The target is a GP-PDE domain-containing protein from Bacillales, and the sequence used may be just one domain of it. Its site was a mostly helical surface with aromatic and aliphatic side chains among charged ones. The structures and outcomes below were computed with a structure predictor rather than measured, so real binding could differ.

Target sequence: MDAEGRKCFPFITAHTGCMETLDNTLDAVRMGIKLGADIVEDDVRVTKDGIPILAHDDIWTTAAGRSISISEMSFVELKNVEVAVDYAGKRGSMTFSTLEEMLRLIKPSGAIANLDLKVDEAVDAAAELVHRLGMLEQVFLSGCERERALLAQRRQPQLRKLLNADIRLFRTSPYELAVEQTCREALEASCFGINIYHEIVTPWFMERAHASGLPVYVWTVNETRLMERFADLGVASITARNVQALADLKQERAIEA

Starting 63-residue minibinder: MEFDSEEDIIFRLRLRVLNNAGYAYEERMKGSPDSEELAKVIRDTWERTRSMSAEELREVLKQ

Residues with three-digit numbers belong to the target; all others, and all edits, belong to the binder. The binder's first helix ran from Ile167, Phe170 and Arg171 past Glu199 and Ile200 to Pro203, while its second faced Tyr175, Glu176 and Trp204. Each step was compared with the working design, the best one so far.

Step 1, E7R/R16K/L38K, came out behind in the prediction. Lys16 lost the salt bridge Arg16 had made with Glu199, and position 7 went from grazing Arg171 to no consistent contact. Lys38 kept Trp204 and paired with Glu207, but gave up Pro203. The new charge pair apparently did not cover the losses.

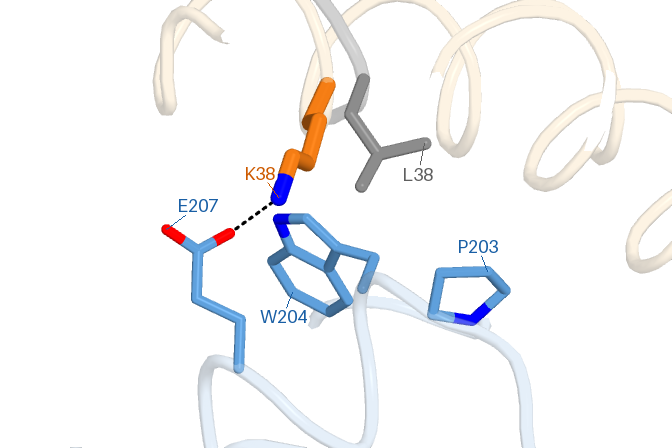
L38K beside target Pro203, Trp204 and Glu207, with the old side chain gray, the new one orange and target residues blue. Each close-up shows one of several predicted models, with close polar atoms joined by dashes; the discussion ignores those that don't recur across predictions.

Step 2 tried E7L/R12K/L15F, which finished far behind. Lys12 still touched Glu199 but lacked the arginine's salt bridge to it and hydrogen bond to Tyr197. Phe15 reached Phe170 while the binder's Phe11 lost that contact, suggesting that the two rings competed for space. Leu7 found no lasting partner.

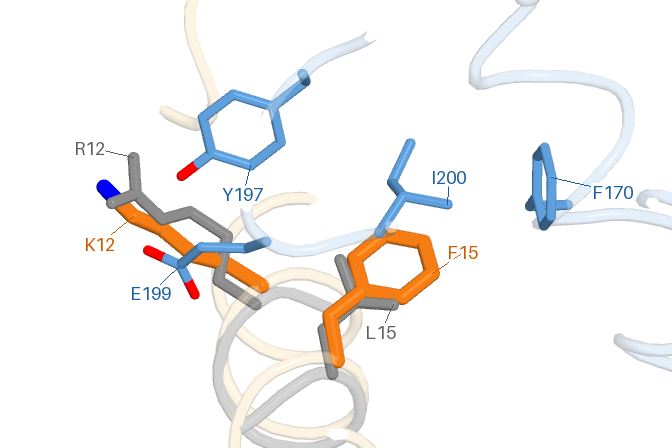
L15F and R12K with target Phe170, Tyr197, Glu199 and Ile200.

With L15I/L18F/I42M, step 3 came out far behind, and the model could not place the binder reliably. Leu15 had rested on Glu199 and Ile200, and Leu18 and Ile42 had both met Tyr175 and Thr202. All three stayed hydrophobic, so shape may matter here.

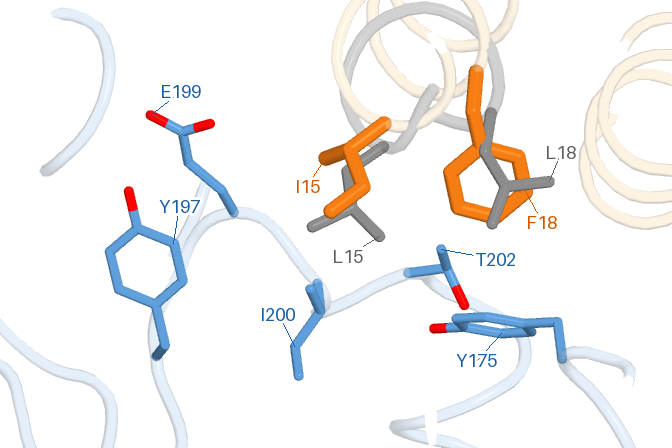
L15I and L18F with target Tyr175, Tyr197, Glu199, Ile200 and Thr202.

Step 4, D8E, came out about level. Either acid formed a salt bridge with Arg171, whose flexible side chain could presumably accommodate the extra methylene.

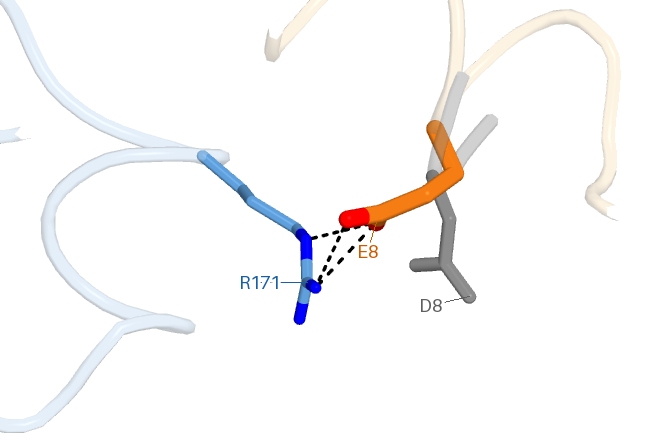
D8E beside target Arg171.

F11E/R16E/L18H put step 5 far behind, with no dependable binding mode. A charge replaced the ring that had covered Ile167, Phe170 and Arg171, an acid replaced Glu199's positive partner, and a polar ring replaced the leucine against Tyr175. Any of these could have hurt.

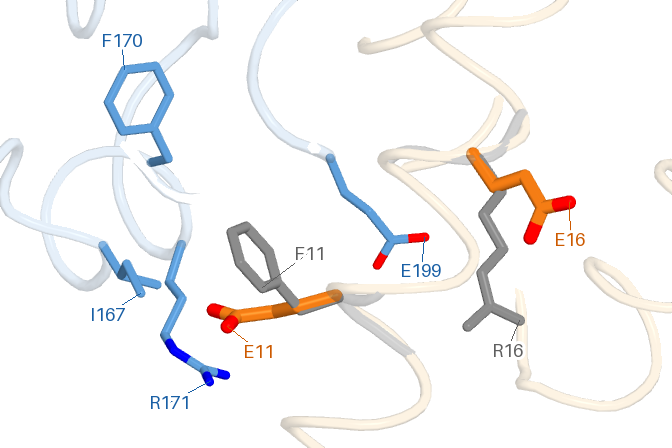
F11E and R16E laid onto the earlier pose, with target Ile167, Phe170, Arg171 and Glu199.

Step 6 made the single edit L15H and came out behind. Histidine kept Ile200 and reached Phe170 and Tyr175, but left Glu199. Although new contacts also appeared elsewhere, a flat, polar ring probably suited this largely hydrophobic spot less well than leucine.

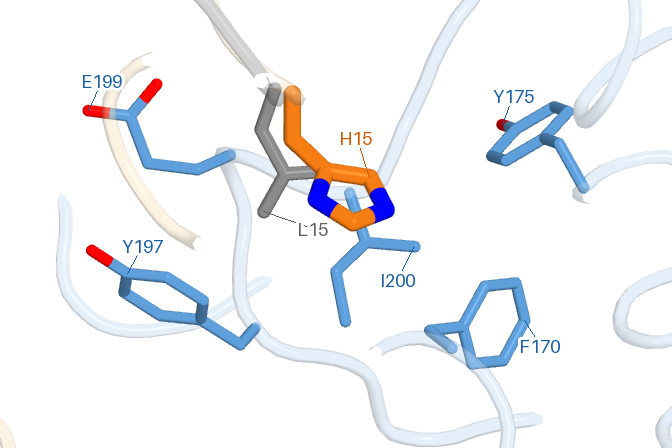
L15H among target Phe170, Tyr175, Tyr197, Glu199 and Ile200.

In step 7, F11Q/L38R/I42T landed far behind, and the binder's position was uncertain. Polar groups replaced Phe11 at one end of the interface and the two residues that had covered Trp204 near the other. The combined loss of nonpolar surface was a likely cause.

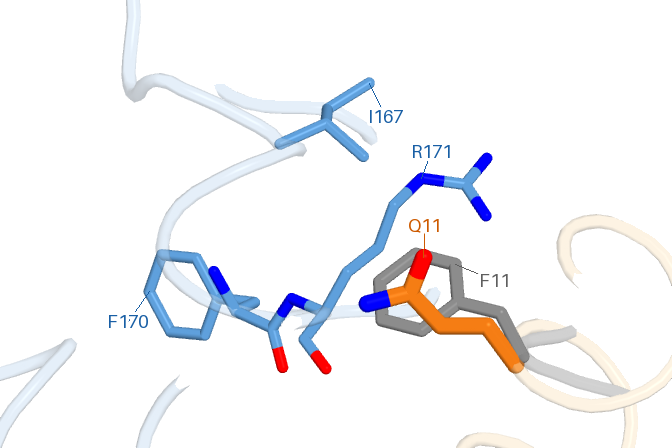
F11Q laid onto the earlier pose, with target Ile167, Phe170 and Arg171.

Step 8 brought F11Y/E26K/A39M, and the prediction put it far behind, without a trustworthy pose. It added a hydroxyl to the ring against Phe170, reversed the charge beside Pro203 and lengthened the side chain on Trp204. Their effects could not be separated.

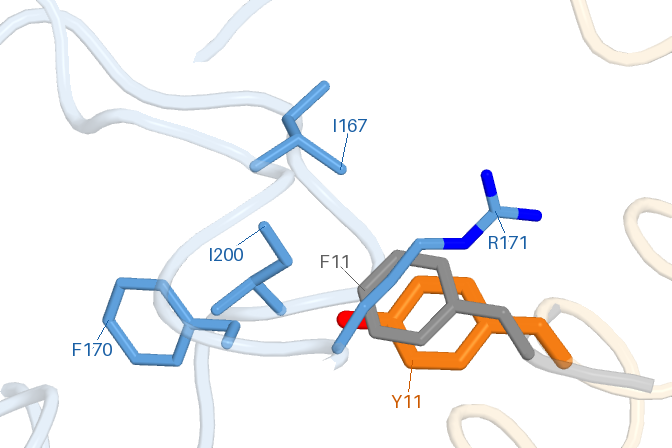
F11Y with target Ile167, Phe170, Arg171 and Ile200.

L15V/R16V/L18M, step 9, also came out far behind and gave no convincing placement. It shortened the side chain on Ile200, removed Glu199's partner at 16 and put a more flexible chain against Tyr175. Adjacent valines, which are poor helix formers, may also have weakened the first helix.

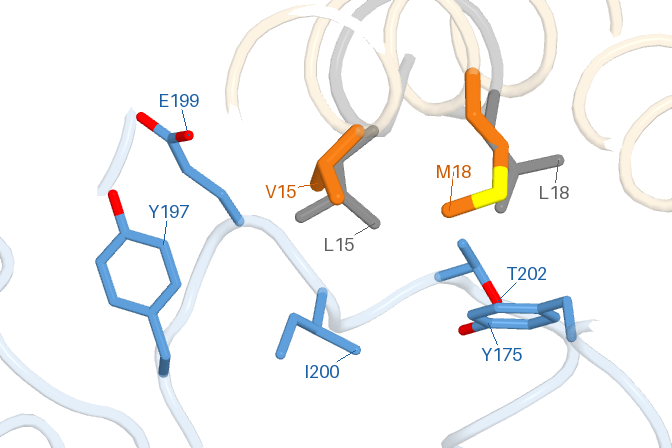
L15V and L18M with target Tyr175, Tyr197, Glu199, Ile200 and Thr202.

Step 10, E26N, came out ahead and became the working design. Both side chains lay against Pro203, so the contacts did not explain the gain. Shedding a negative charge next to a nonpolar proline may have helped.

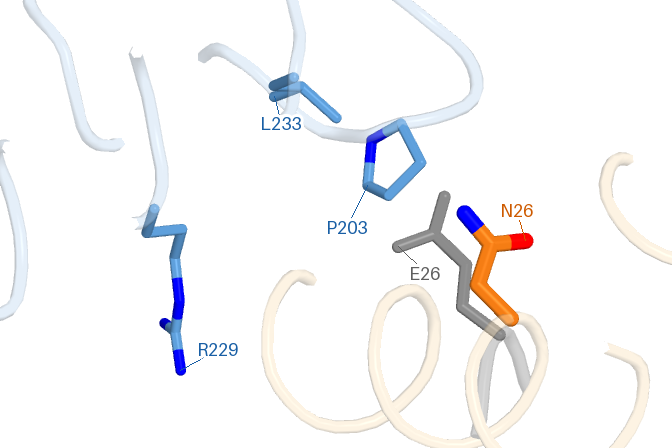
E26N with target Pro203, Arg229 and Leu233.

Step 11 combined R16L/A39G/R43M and ran about even, so it was not kept. Leu16 let go of Glu199, Gly39 only brushed Trp204, and Met43 touched Glu176 without the arginine's salt bridge. Neither charge pair seemed essential.

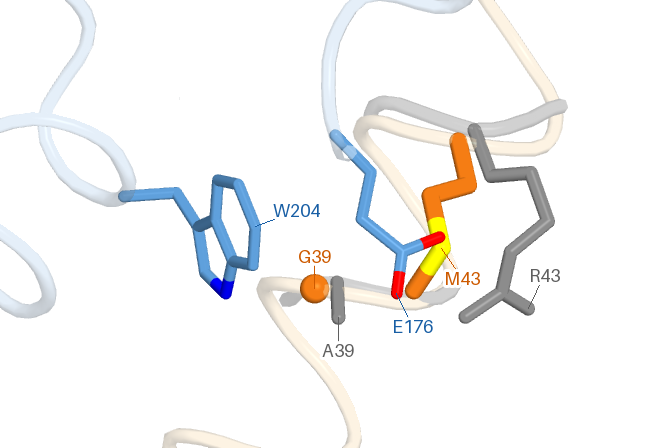
R43M and A39G with target Glu176 and Trp204.

R12Q, in step 12, made little difference to the prediction and was set aside. In this working design, Arg12 only skimmed Tyr197 and Glu199. Glutamine hydrogen-bonded to both, showing that a neutral amide could serve here, though without a clear benefit.

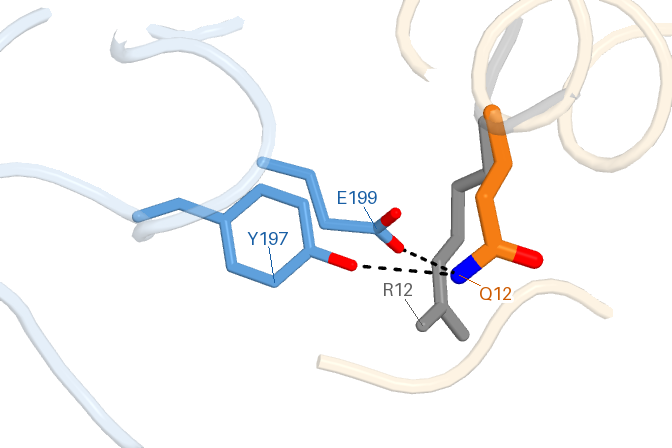
R12Q with target Tyr197 and Glu199.

Step 13, D8P/L15F/A39E, fell far behind, and the binder shifted. Pro8 touched Arg171 without a salt bridge, a role Glu7 took over, and Glu39 set a charge against Trp204. Phe15 spread onto Ile167 and Phe170 while Phe11 lost both, echoing the apparent crowding in step 2.

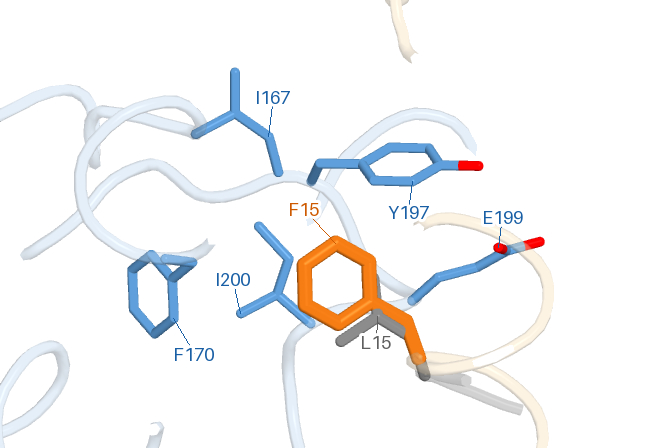
L15F with target Ile167, Phe170, Tyr197, Glu199 and Ile200.

For step 14 the edits were R12Q/N26L/L38F, which came out ahead and were carried forward. Gln12 again hydrogen-bonded to Tyr197 and Glu199, and Leu26 stayed on Pro203. Phe38 kept leucine's contacts with Pro203 and Trp204 and added Glu207, though the binder's Ser35 lost its hydrogen bond there. Since R12Q alone had been neutral, better nonpolar coverage of the proline and tryptophan was a plausible explanation.

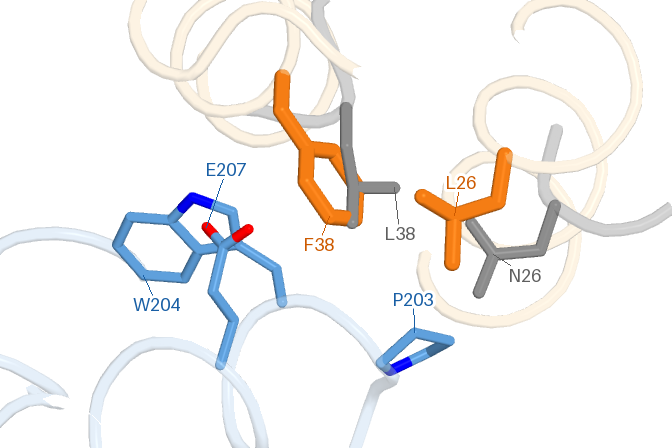
L38F and N26L with target Pro203, Trp204 and Glu207.

Step 15, R43K, finished roughly level and was not adopted. Lysine lay against Glu176 without the arginine's salt bridge, another sign that this pairing contributed little.

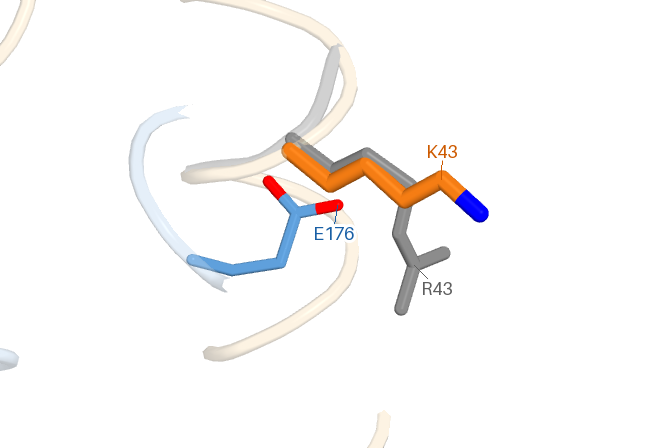
R43K beside target Glu176.

G31A/A39L/R43K brought step 16 out ahead in the prediction, making it the working design. Leu39 offered Trp204 a larger hydrophobic side chain than alanine, and Lys43 this time paired with Glu176. Position 31, in a loop, had no sustained target contact either way. Farther off, Phe11 gained Ile200 and Leu15 gained Tyr197. With R43K neutral alone, the gain probably involved Leu39, Ala31 or both.

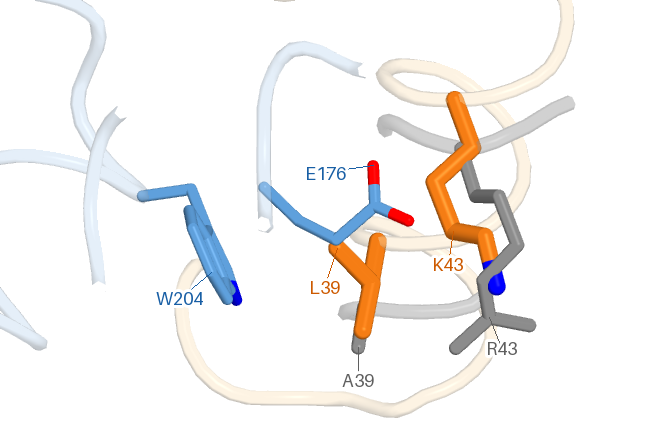
A39L and R43K with target Glu176 and Trp204.

Step 17, A31G/L39K/K43R, came out behind. Gly31 remained clear of the target, and Arg43 kept the salt bridge to Glu176. Lys39 still touched Trp204, but its charged chain may have suited the ring less well than leucine. The simultaneous reversals at 31 and 43 left that unproven.

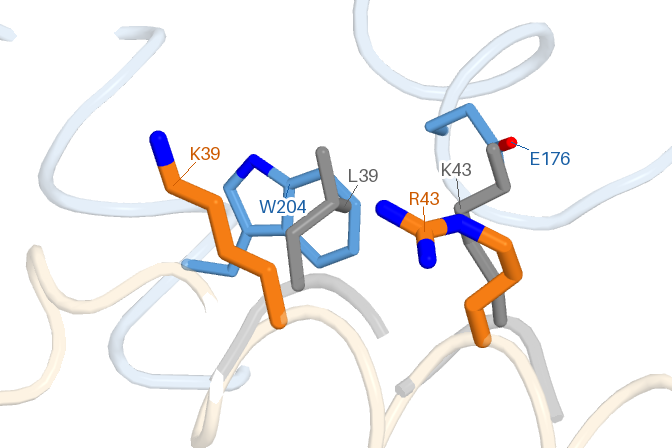
K43R and L39K with target Glu176 and Trp204.

The best design overall was the one from step 16, carrying R12Q/E26L/G31A/L38F/A39L/R43K relative to the start. It came out far ahead of the starting design, with a confidently predicted interface.

Final sequence: MEFDSEEDIIFQLRLRVLNNAGYAYLERMKASPDSEEFLKVIKDTWERTRSMSAEELREVLKQ

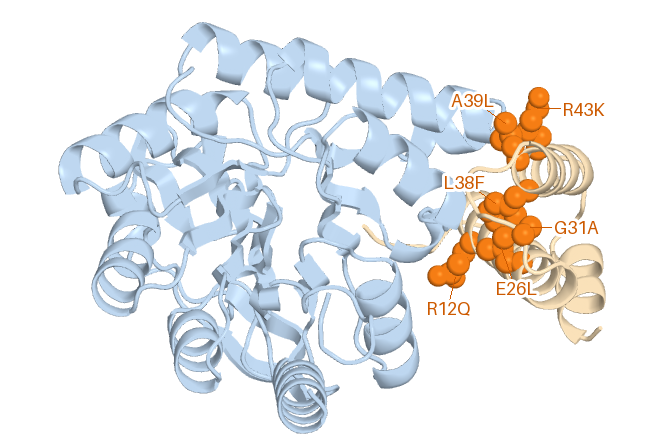
The whole final complex, with the target pale blue, the binder pale orange and side chains that differ from the start as orange spheres.

For this target, the predictions favored a hydrophobic strip across both binder helices. Its center was Phe11 on Ile167, Phe170, Arg171 and Ile200, Leu15 on Tyr197, Glu199 and Ile200, and Leu18 and Ile42 on Tyr175 and Thr202. Every variant that altered one of these four fell behind, though only position 15 was tested alone. Trp46, never edited, lay on Pro174 and Tyr175 and hydrogen-bonded to the target's backbone. Around Pro203 and Trp204, the favored combination was an uncharged residue at 26, an aromatic at 38 and leucine at 39.

The polar positions were more forgiving. Either acid at 8 paired with Arg171, glutamine or arginine served at 12, and the positive charges at 16 and 43 appeared optional. The predictions argued against rings at 15, polar replacements in the central strip and charges at 38 or 39, with much of that evidence coming from combined edits.